Side-chain replacements in a minibinder for a DUF503 family protein

The starting design is a helical minibinder of 85 residues that lays its second and third helices against a DUF503 family protein from Bacillota, covering a helical stretch of the target and part of a strand. All structures and effects described here come from computed predictions, and none has been confirmed by experiment.

Target sequence: MLVCVIKIDLRLFAVSSLKEKRSIVKSLIEKTKHKFTVSIAEIGEHDVWQAAQLGLALVGNSRSLLEREMNKILDFLEAGGEVEIVSVVHEIWGY

Starting binder sequence: SPPRDAVRRQLDRVLGNEAGGEPTPPFADLRGAVADQVAEEGLDDDESIGALARMVKRFLRFEKDITPAERELLEERLAALEAAL

Co-folded model of the target and the binder:
Amino acid sequence: MLVCVIKIDLRLFAVSSLKEKRSIVKSLIEKTKHKFTVSIAEIGEHDVWQAAQLGLALVGNSRSLLEREMNKILDFLEAGGEVEIVSVVHEIWGY
Amino acid sequence: SPPRDAVRRQLDRVLGNEAGGEPTPPFADLRGAVADQVAEEGLDDDESIGALARMVKRFLRFEKDITPAERELLEERLAALEAAL
Repeated sequence: MLVCVIKIDLRLFAVSSLKEKRSIVKSLIEKTKHKFTVSIAEIGEHDVWQAAQLGLALVGNSRSLLEREMNKILDFLEAGGEVEIVSVVHEIWGY
Repeated sequence: SPPRDAVRRQLDRVLGNEAGGEPTPPFADLRGAVADQVAEEGLDDDESIGALARMVKRFLRFEKDITPAERELLEERLAALEAAL
């Protein structure tokens, strides 16, 4: 059994309030959960207008399929045009 | 198809042992992901080539633990993918 854990740092474009930032991030998390079988949450940068940090976890049995699924999610996150991915750190754990 | 074959030949050098020696674990994972993507989606249109280009570009941007030879090979293949768009 393999688990892919992912930490993503996002920059948000043209956000003018913390309320607006939280709305965008909440919407992005909910859309991602509806499209993919993934655990996802905001894990940092909660009080910063222009930034958000997301934590993701995927389960599978193939390193290459997990890597590919991660990239589909990353494409999806940027496709809406509201955020830029500025850092990705991921690890795949087996036991 | 002829355009698919040209891009595939360039990608096969990335997917093979063209970087020399034993691949680093991150490079091996990317190579498998590229192979799986090509097997399922093909190389027949700009959307498929674009998805591969984004995957390789993102890997080069954020992955720190590959050899200089592996990095150079991926940079050459990214340039070829982007030129095909």

On binder helix 2, D29 pairs with target R63, A33 rests on target E67 and R68, and D36 meets target S64 and L65. Binder Q37, E40 and E41 gather around target R68. On helix 3, binder R54 and R58 face an acidic patch formed by target D75 and E78, while binder M55 lies against target N71. Further along, binder R61 and F62 reach the target strand that runs through I85 to V88. Each step makes one or more replacements in the best design so far, called the parent.

Step 1 is R61A, in binder helix 3. Relative to the parent, it is predicted to bind far worse. The arginine forms a hydrogen bond to the backbone of target I85, whereas the alanine has no lasting contact with the target. An exposed backbone carbonyl on a strand needs a donor that can reach it, and a methyl group offers neither reach nor a donor, which likely accounts for the loss.

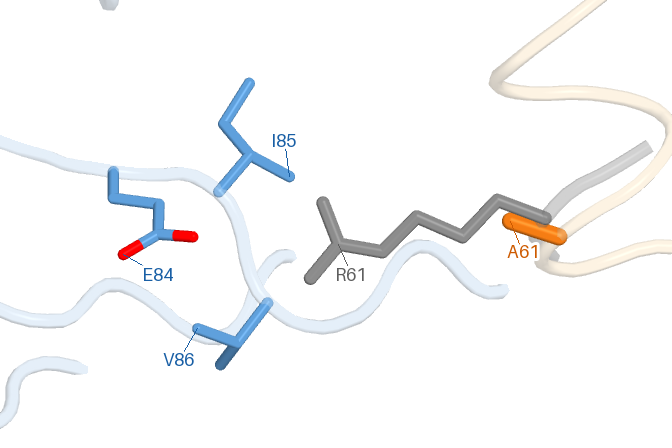
R61A beside target E84, I85 and V86, with the old side chain in gray, the new one in orange and target residues in blue. Each close-up shows one of several predicted models, with close polar atoms joined by dashes; the text counts only contacts that most of the models share.

Step 2 is A33L, in helix 2, and its predicted effect on binding is strongly unfavorable. The alanine fits against target E67 and R68, but with leucine the binder cannot be placed reliably on the target. A plausible reading is that the helices approach too closely here to admit a larger side chain.

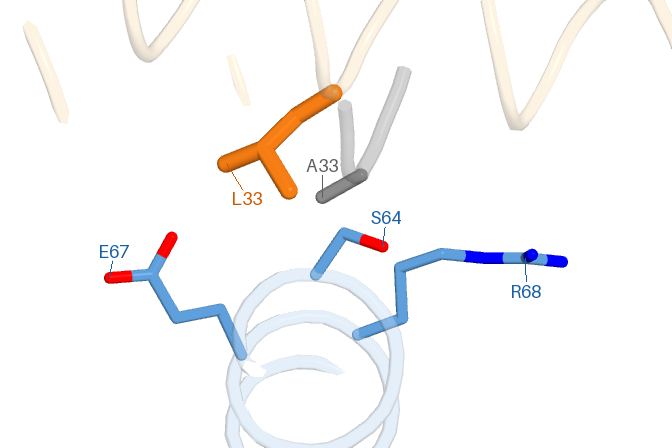
A33L with target S64, E67 and R68.

Step 3 combines G32P and E40D in helix 2. This mutant is expected to bind the target far less avidly than the parent. Binder G32 only grazes target S64, while binder E40 lies against target R68 and forms a salt bridge with it. The variant has no dependable docked position. Proline may distort the helix, and the shorter aspartate may fall short of R68, but their effects cannot be separated.

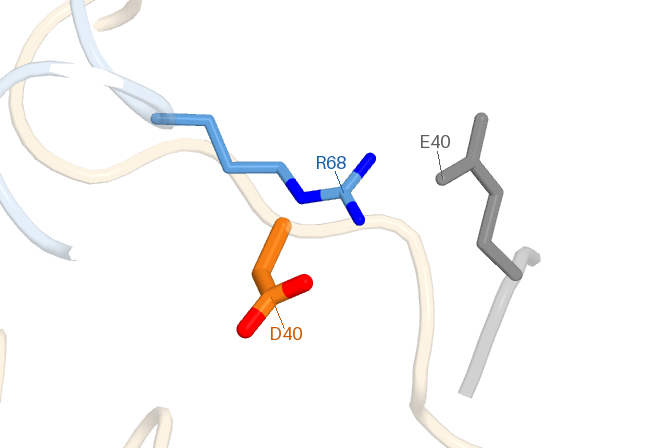
E40D near target R68, with the variant laid onto the parent's pose.

Step 4 is R58A, in helix 3. The variant's affinity for the target is estimated to be far lower than the parent's. The arginine leans on target L74 and forms salt bridges with target D75 and E78, and without it the binder's placement becomes uncertain. Arginine seems to suit this spot because its long chain can cover a hydrophobic residue while its charged tip meets nearby acids. Alanine can do neither.

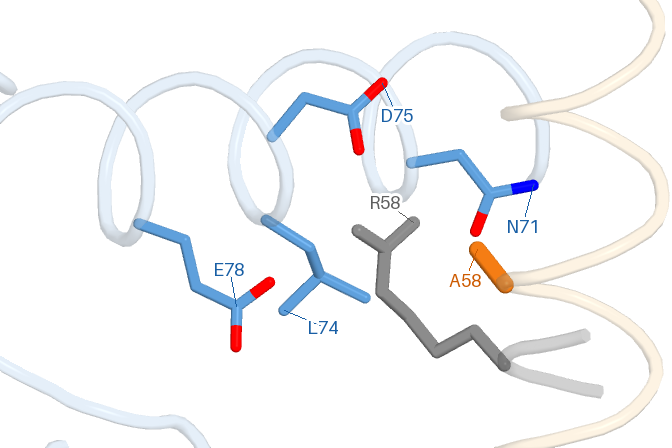
R58A among target N71, L74, D75 and E78.

Step 5 pairs A33L with M55I, and the binder's modelled hold on the target is much weaker. In the parent, A33 touches target E67 and R68 and M55 touches target N71, while the variant settles into no clear arrangement. Branched isoleucine may fit less easily than flexible methionine, but A33L alone already causes a large drop, so this step says little about position 55.

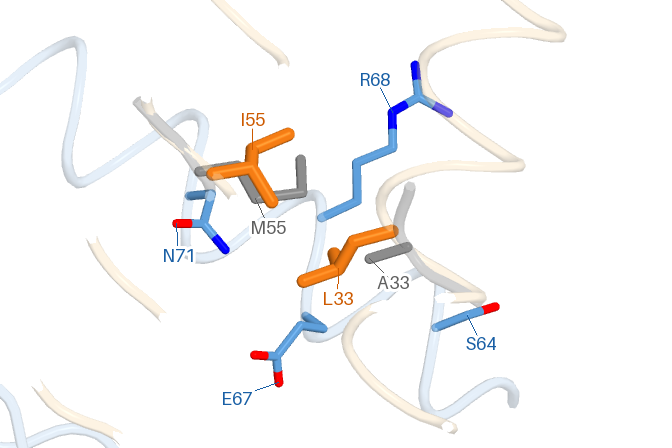
A33L and M55I with target S64, E67, R68 and N71, the variant superimposed on the parent's pose.

In step 6, R61I is predicted to weaken binding greatly. The replacement removes the group that bonds to the backbone of target I85, and no trustworthy complex emerges. Isoleucine has more hydrophobic bulk than alanine, yet both fare badly, which suggests that the position depends on arginine's length and its ability to donate a hydrogen bond.

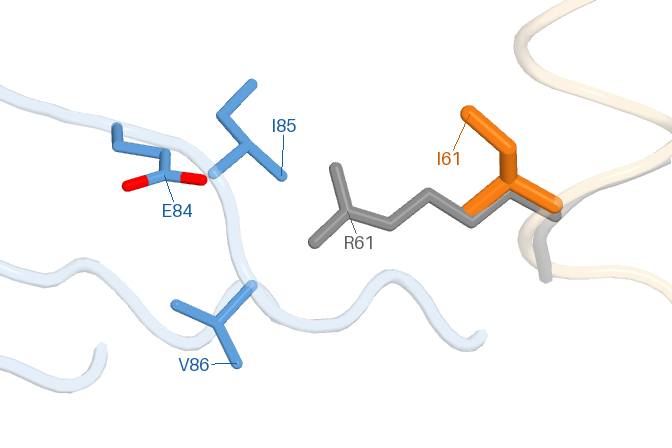
R61I next to target E84, I85 and V86.

Step 7 introduces G32H and D36I in helix 2. Relative to the parent, the variant is predicted to bind far worse. Binder D36 hydrogen-bonds to target S64 and rests on target L65, with binder G32 just brushing S64. Where the variant sits is unresolved. Isoleucine cannot bond to the serine hydroxyl, and histidine adds a ring where there was no side chain, so either could be responsible.

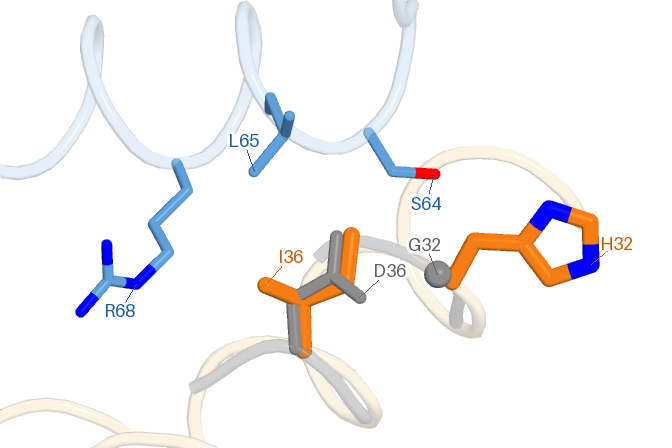
D36I and G32H facing target S64, L65 and R68.

Step 8 is Q37M, in helix 2, and its computed effect on binding is unfavorable, though less severe than those of the earlier steps. Glutamine both lies against target R68 and hydrogen-bonds to it. Methionine keeps the packing but loses the bond, and binder D36 also loses its contact with target L65. Glutamine and methionine are similar in size, so the amide's ability to accept a bond from arginine appears to matter.

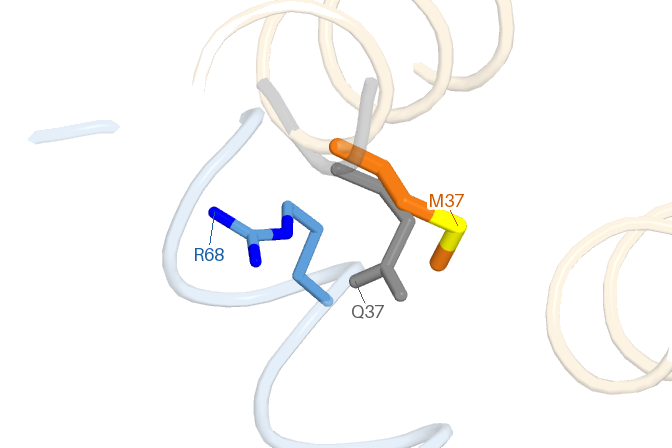
Q37M alongside target R68.

Step 9 makes D29N in helix 2 and R54K in helix 3. The mutant is expected to bind much less avidly than the parent. Binder D29 and R54 form closely packed salt bridges with target R63 and D75, respectively, and the variant cannot be docked with confidence. Asparagine gives up the negative charge, while lysine stays positive but lacks arginine's broad, flat tip. The cost could come from either replacement or both.

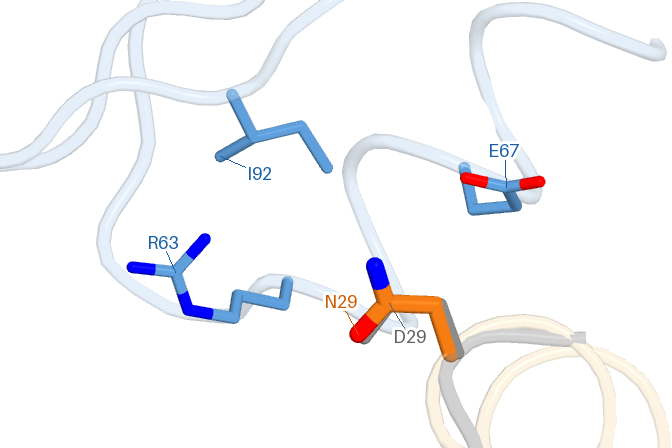
D29N with target R63, E67 and I92.

Step 10 is R54Y alone, and the variant's affinity is estimated to be far below the parent's. The salt bridge to target D75 is no longer possible, and the binder finds no well-defined position. Tyrosine is large but uncharged and fairly rigid, so bulk alone apparently cannot stand in for a flexible, positive side chain opposite this aspartate.

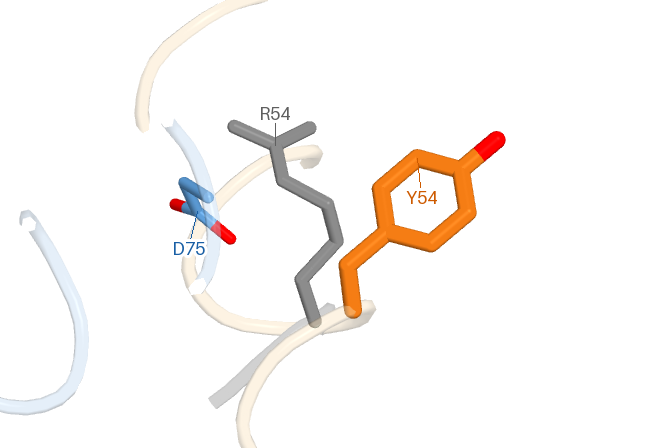
R54Y near target D75, with the variant overlaid on the parent's pose.

Step 11 joins D29Q in helix 2 with F59R in helix 3, and the predicted hold on the target is much weaker. Binder D29 pairs with target R63 but also sits near the like-charged target E67, which binder F59 touches lightly. In principle, glutamine could ease that repulsion and arginine could pair with E67, but no reliable placement results. Losing the bridge to R63 may outweigh any gain, or the phenylalanine may be needed for the binder's own packing.

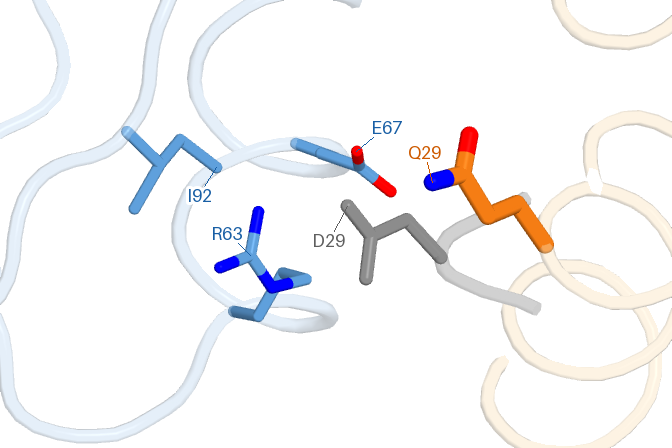
D29Q beside target R63, E67 and I92.

In step 12, A51K in helix 3 and R77F in helix 4 are together predicted to improve binding. Binder A51 has no consistent contact with the target, and the lysine just reaches target D75. Binder position 77 makes no stable target contact as either residue. Extra positive charge near the acidic patch may help, as might an effect of phenylalanine on the binder's fold, but the contacts do not explain the gain well and neither replacement is tested alone. Both are carried forward in the new parent.

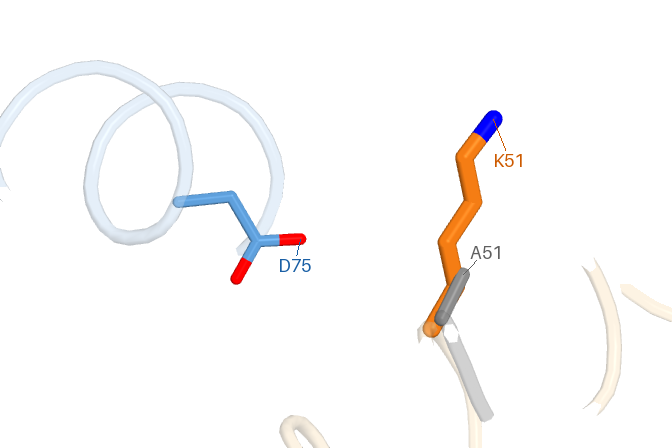
A51K and target D75.

Step 13 is D36E, in helix 2. Relative to the new parent, it is predicted to bind better. The glutamate lies against target S64 and L65, without the hydrogen bond that aspartate makes to S64. Elsewhere, binder D29 comes to rest on target E67, and binder R58 gains a hydrogen bond to target N71 while giving up some packing against D75. Binder E40 loses its salt bridge to target R68. The extra methylene may let the helices settle a little differently while preserving the charge. D36E joins A51K and R77F in the parent.

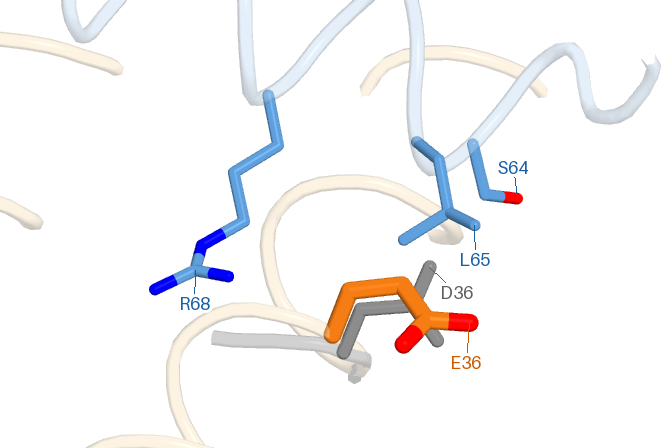
D36E with target S64, L65 and R68.

Step 14 is E36P, at the same position, and its predicted effect on binding is strongly unfavorable. The side chain that covers target S64 and L65 is removed, and the binder's position becomes unclear. Proline has little reach and lacks the backbone hydrogen that a helix uses for internal bonding, so it may disrupt both the contact and the helix behind it.

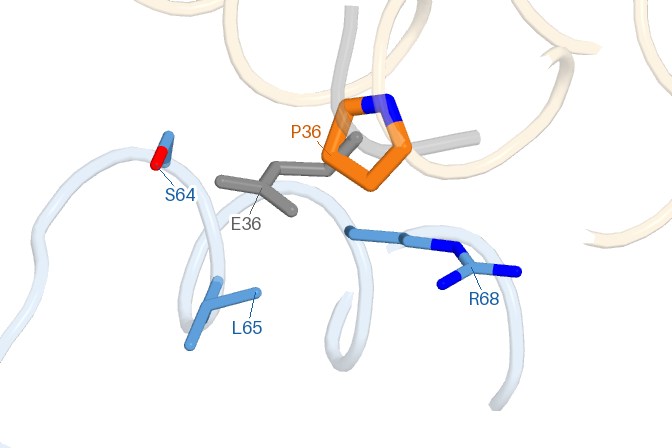
E36P opposite target S64, L65 and R68.

Step 15 is E41Q, in helix 2. The mutant is expected to bind the target far less avidly than the parent. Glutamate forms a salt bridge with target R68, whereas glutamine keeps no regular target contact. Binder D29 also loses its packing against target E67, and binder R58 its bond to target N71. Glutamine has nearly the same shape as glutamate, which points to charge as the cause, perhaps especially because binder E40 no longer bridges to R68 in this parent.

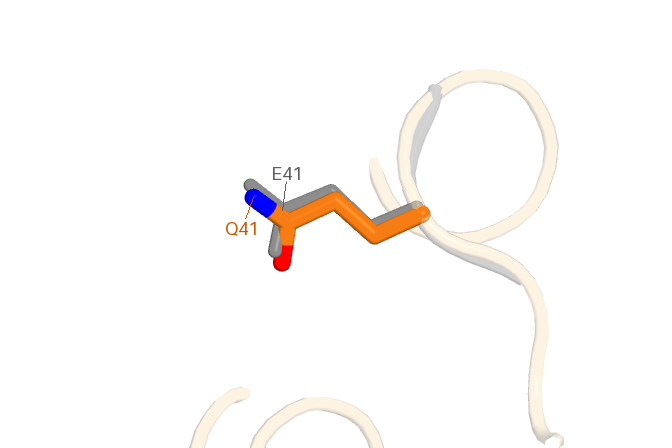
E41Q with the parent laid onto the variant's pose and no target residue near enough to draw.

Step 16 makes R54H and F59I in helix 3. The variant's affinity is estimated to be far lower than the parent's. Histidine only skims target D75, where arginine packs closely and forms a salt bridge. Isoleucine, like phenylalanine, makes slight contact with target E67. Binder E40 regains its bridge to target R68, but this does not make up the difference. The shorter, mostly neutral histidine is a likely cause, in line with R54Y, although F59I may contribute.

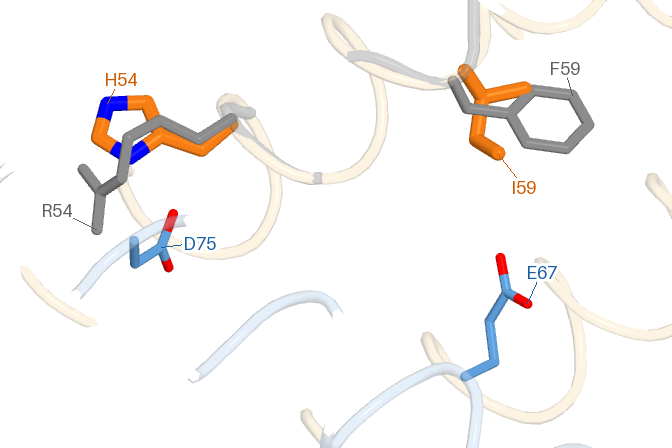
R54H and F59I with target E67 and D75.

The best design overall is the one from step 13, carrying D36E, A51K and R77F. It is predicted to bind far better than the starting design, and its interface is modelled with confidence.

Final binder sequence: SPPRDAVRRQLDRVLGNEAGGEPTPPFADLRGAVAEQVAEEGLDDDESIGKLARMVKRFLRFEKDITPAERELLEEFLAALEAAL

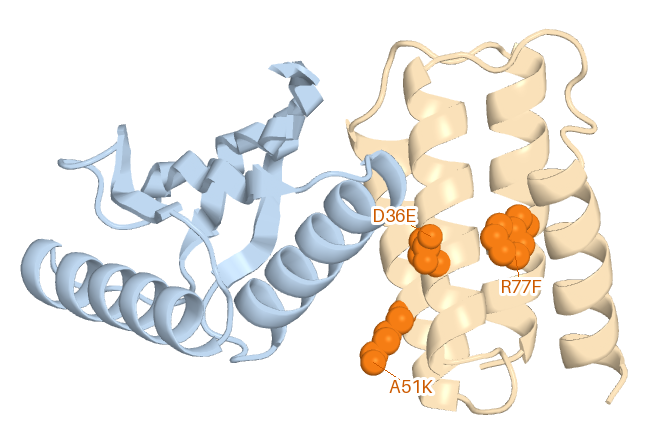
The whole final complex, with the target in pale blue, the binder in pale orange and the side chains that differ from the start as orange spheres.

Against this target, the predictions favor an acidic helix 2 facing the target's arginines and a basic helix 3 facing its acidic patch. On helix 2, they favor a negative charge at binder position 41 and a hydrogen-bonding amide at 37, both directed at target R68. They also favor a small residue at 33, and glutamate over aspartate at 36, against target S64 and L65. Binder D29 pairs with target R63 and binder E40 lies on target R68, though neither is tested alone.

On helix 3, the predictions favor arginine at binder position 54 for target D75, at 58 for target N71, L74 and D75, and at 61 for the backbone of target I85. Binder M55 on target N71 and binder F62 on the target strand complete the interface, with their individual contributions untested. Binder K51 and F77 are supported only as a pair. The changes to avoid are replacing those arginines with short or uncharged residues, neutralizing E41, removing the amide at 37, crowding position 33 and putting proline into helix 2.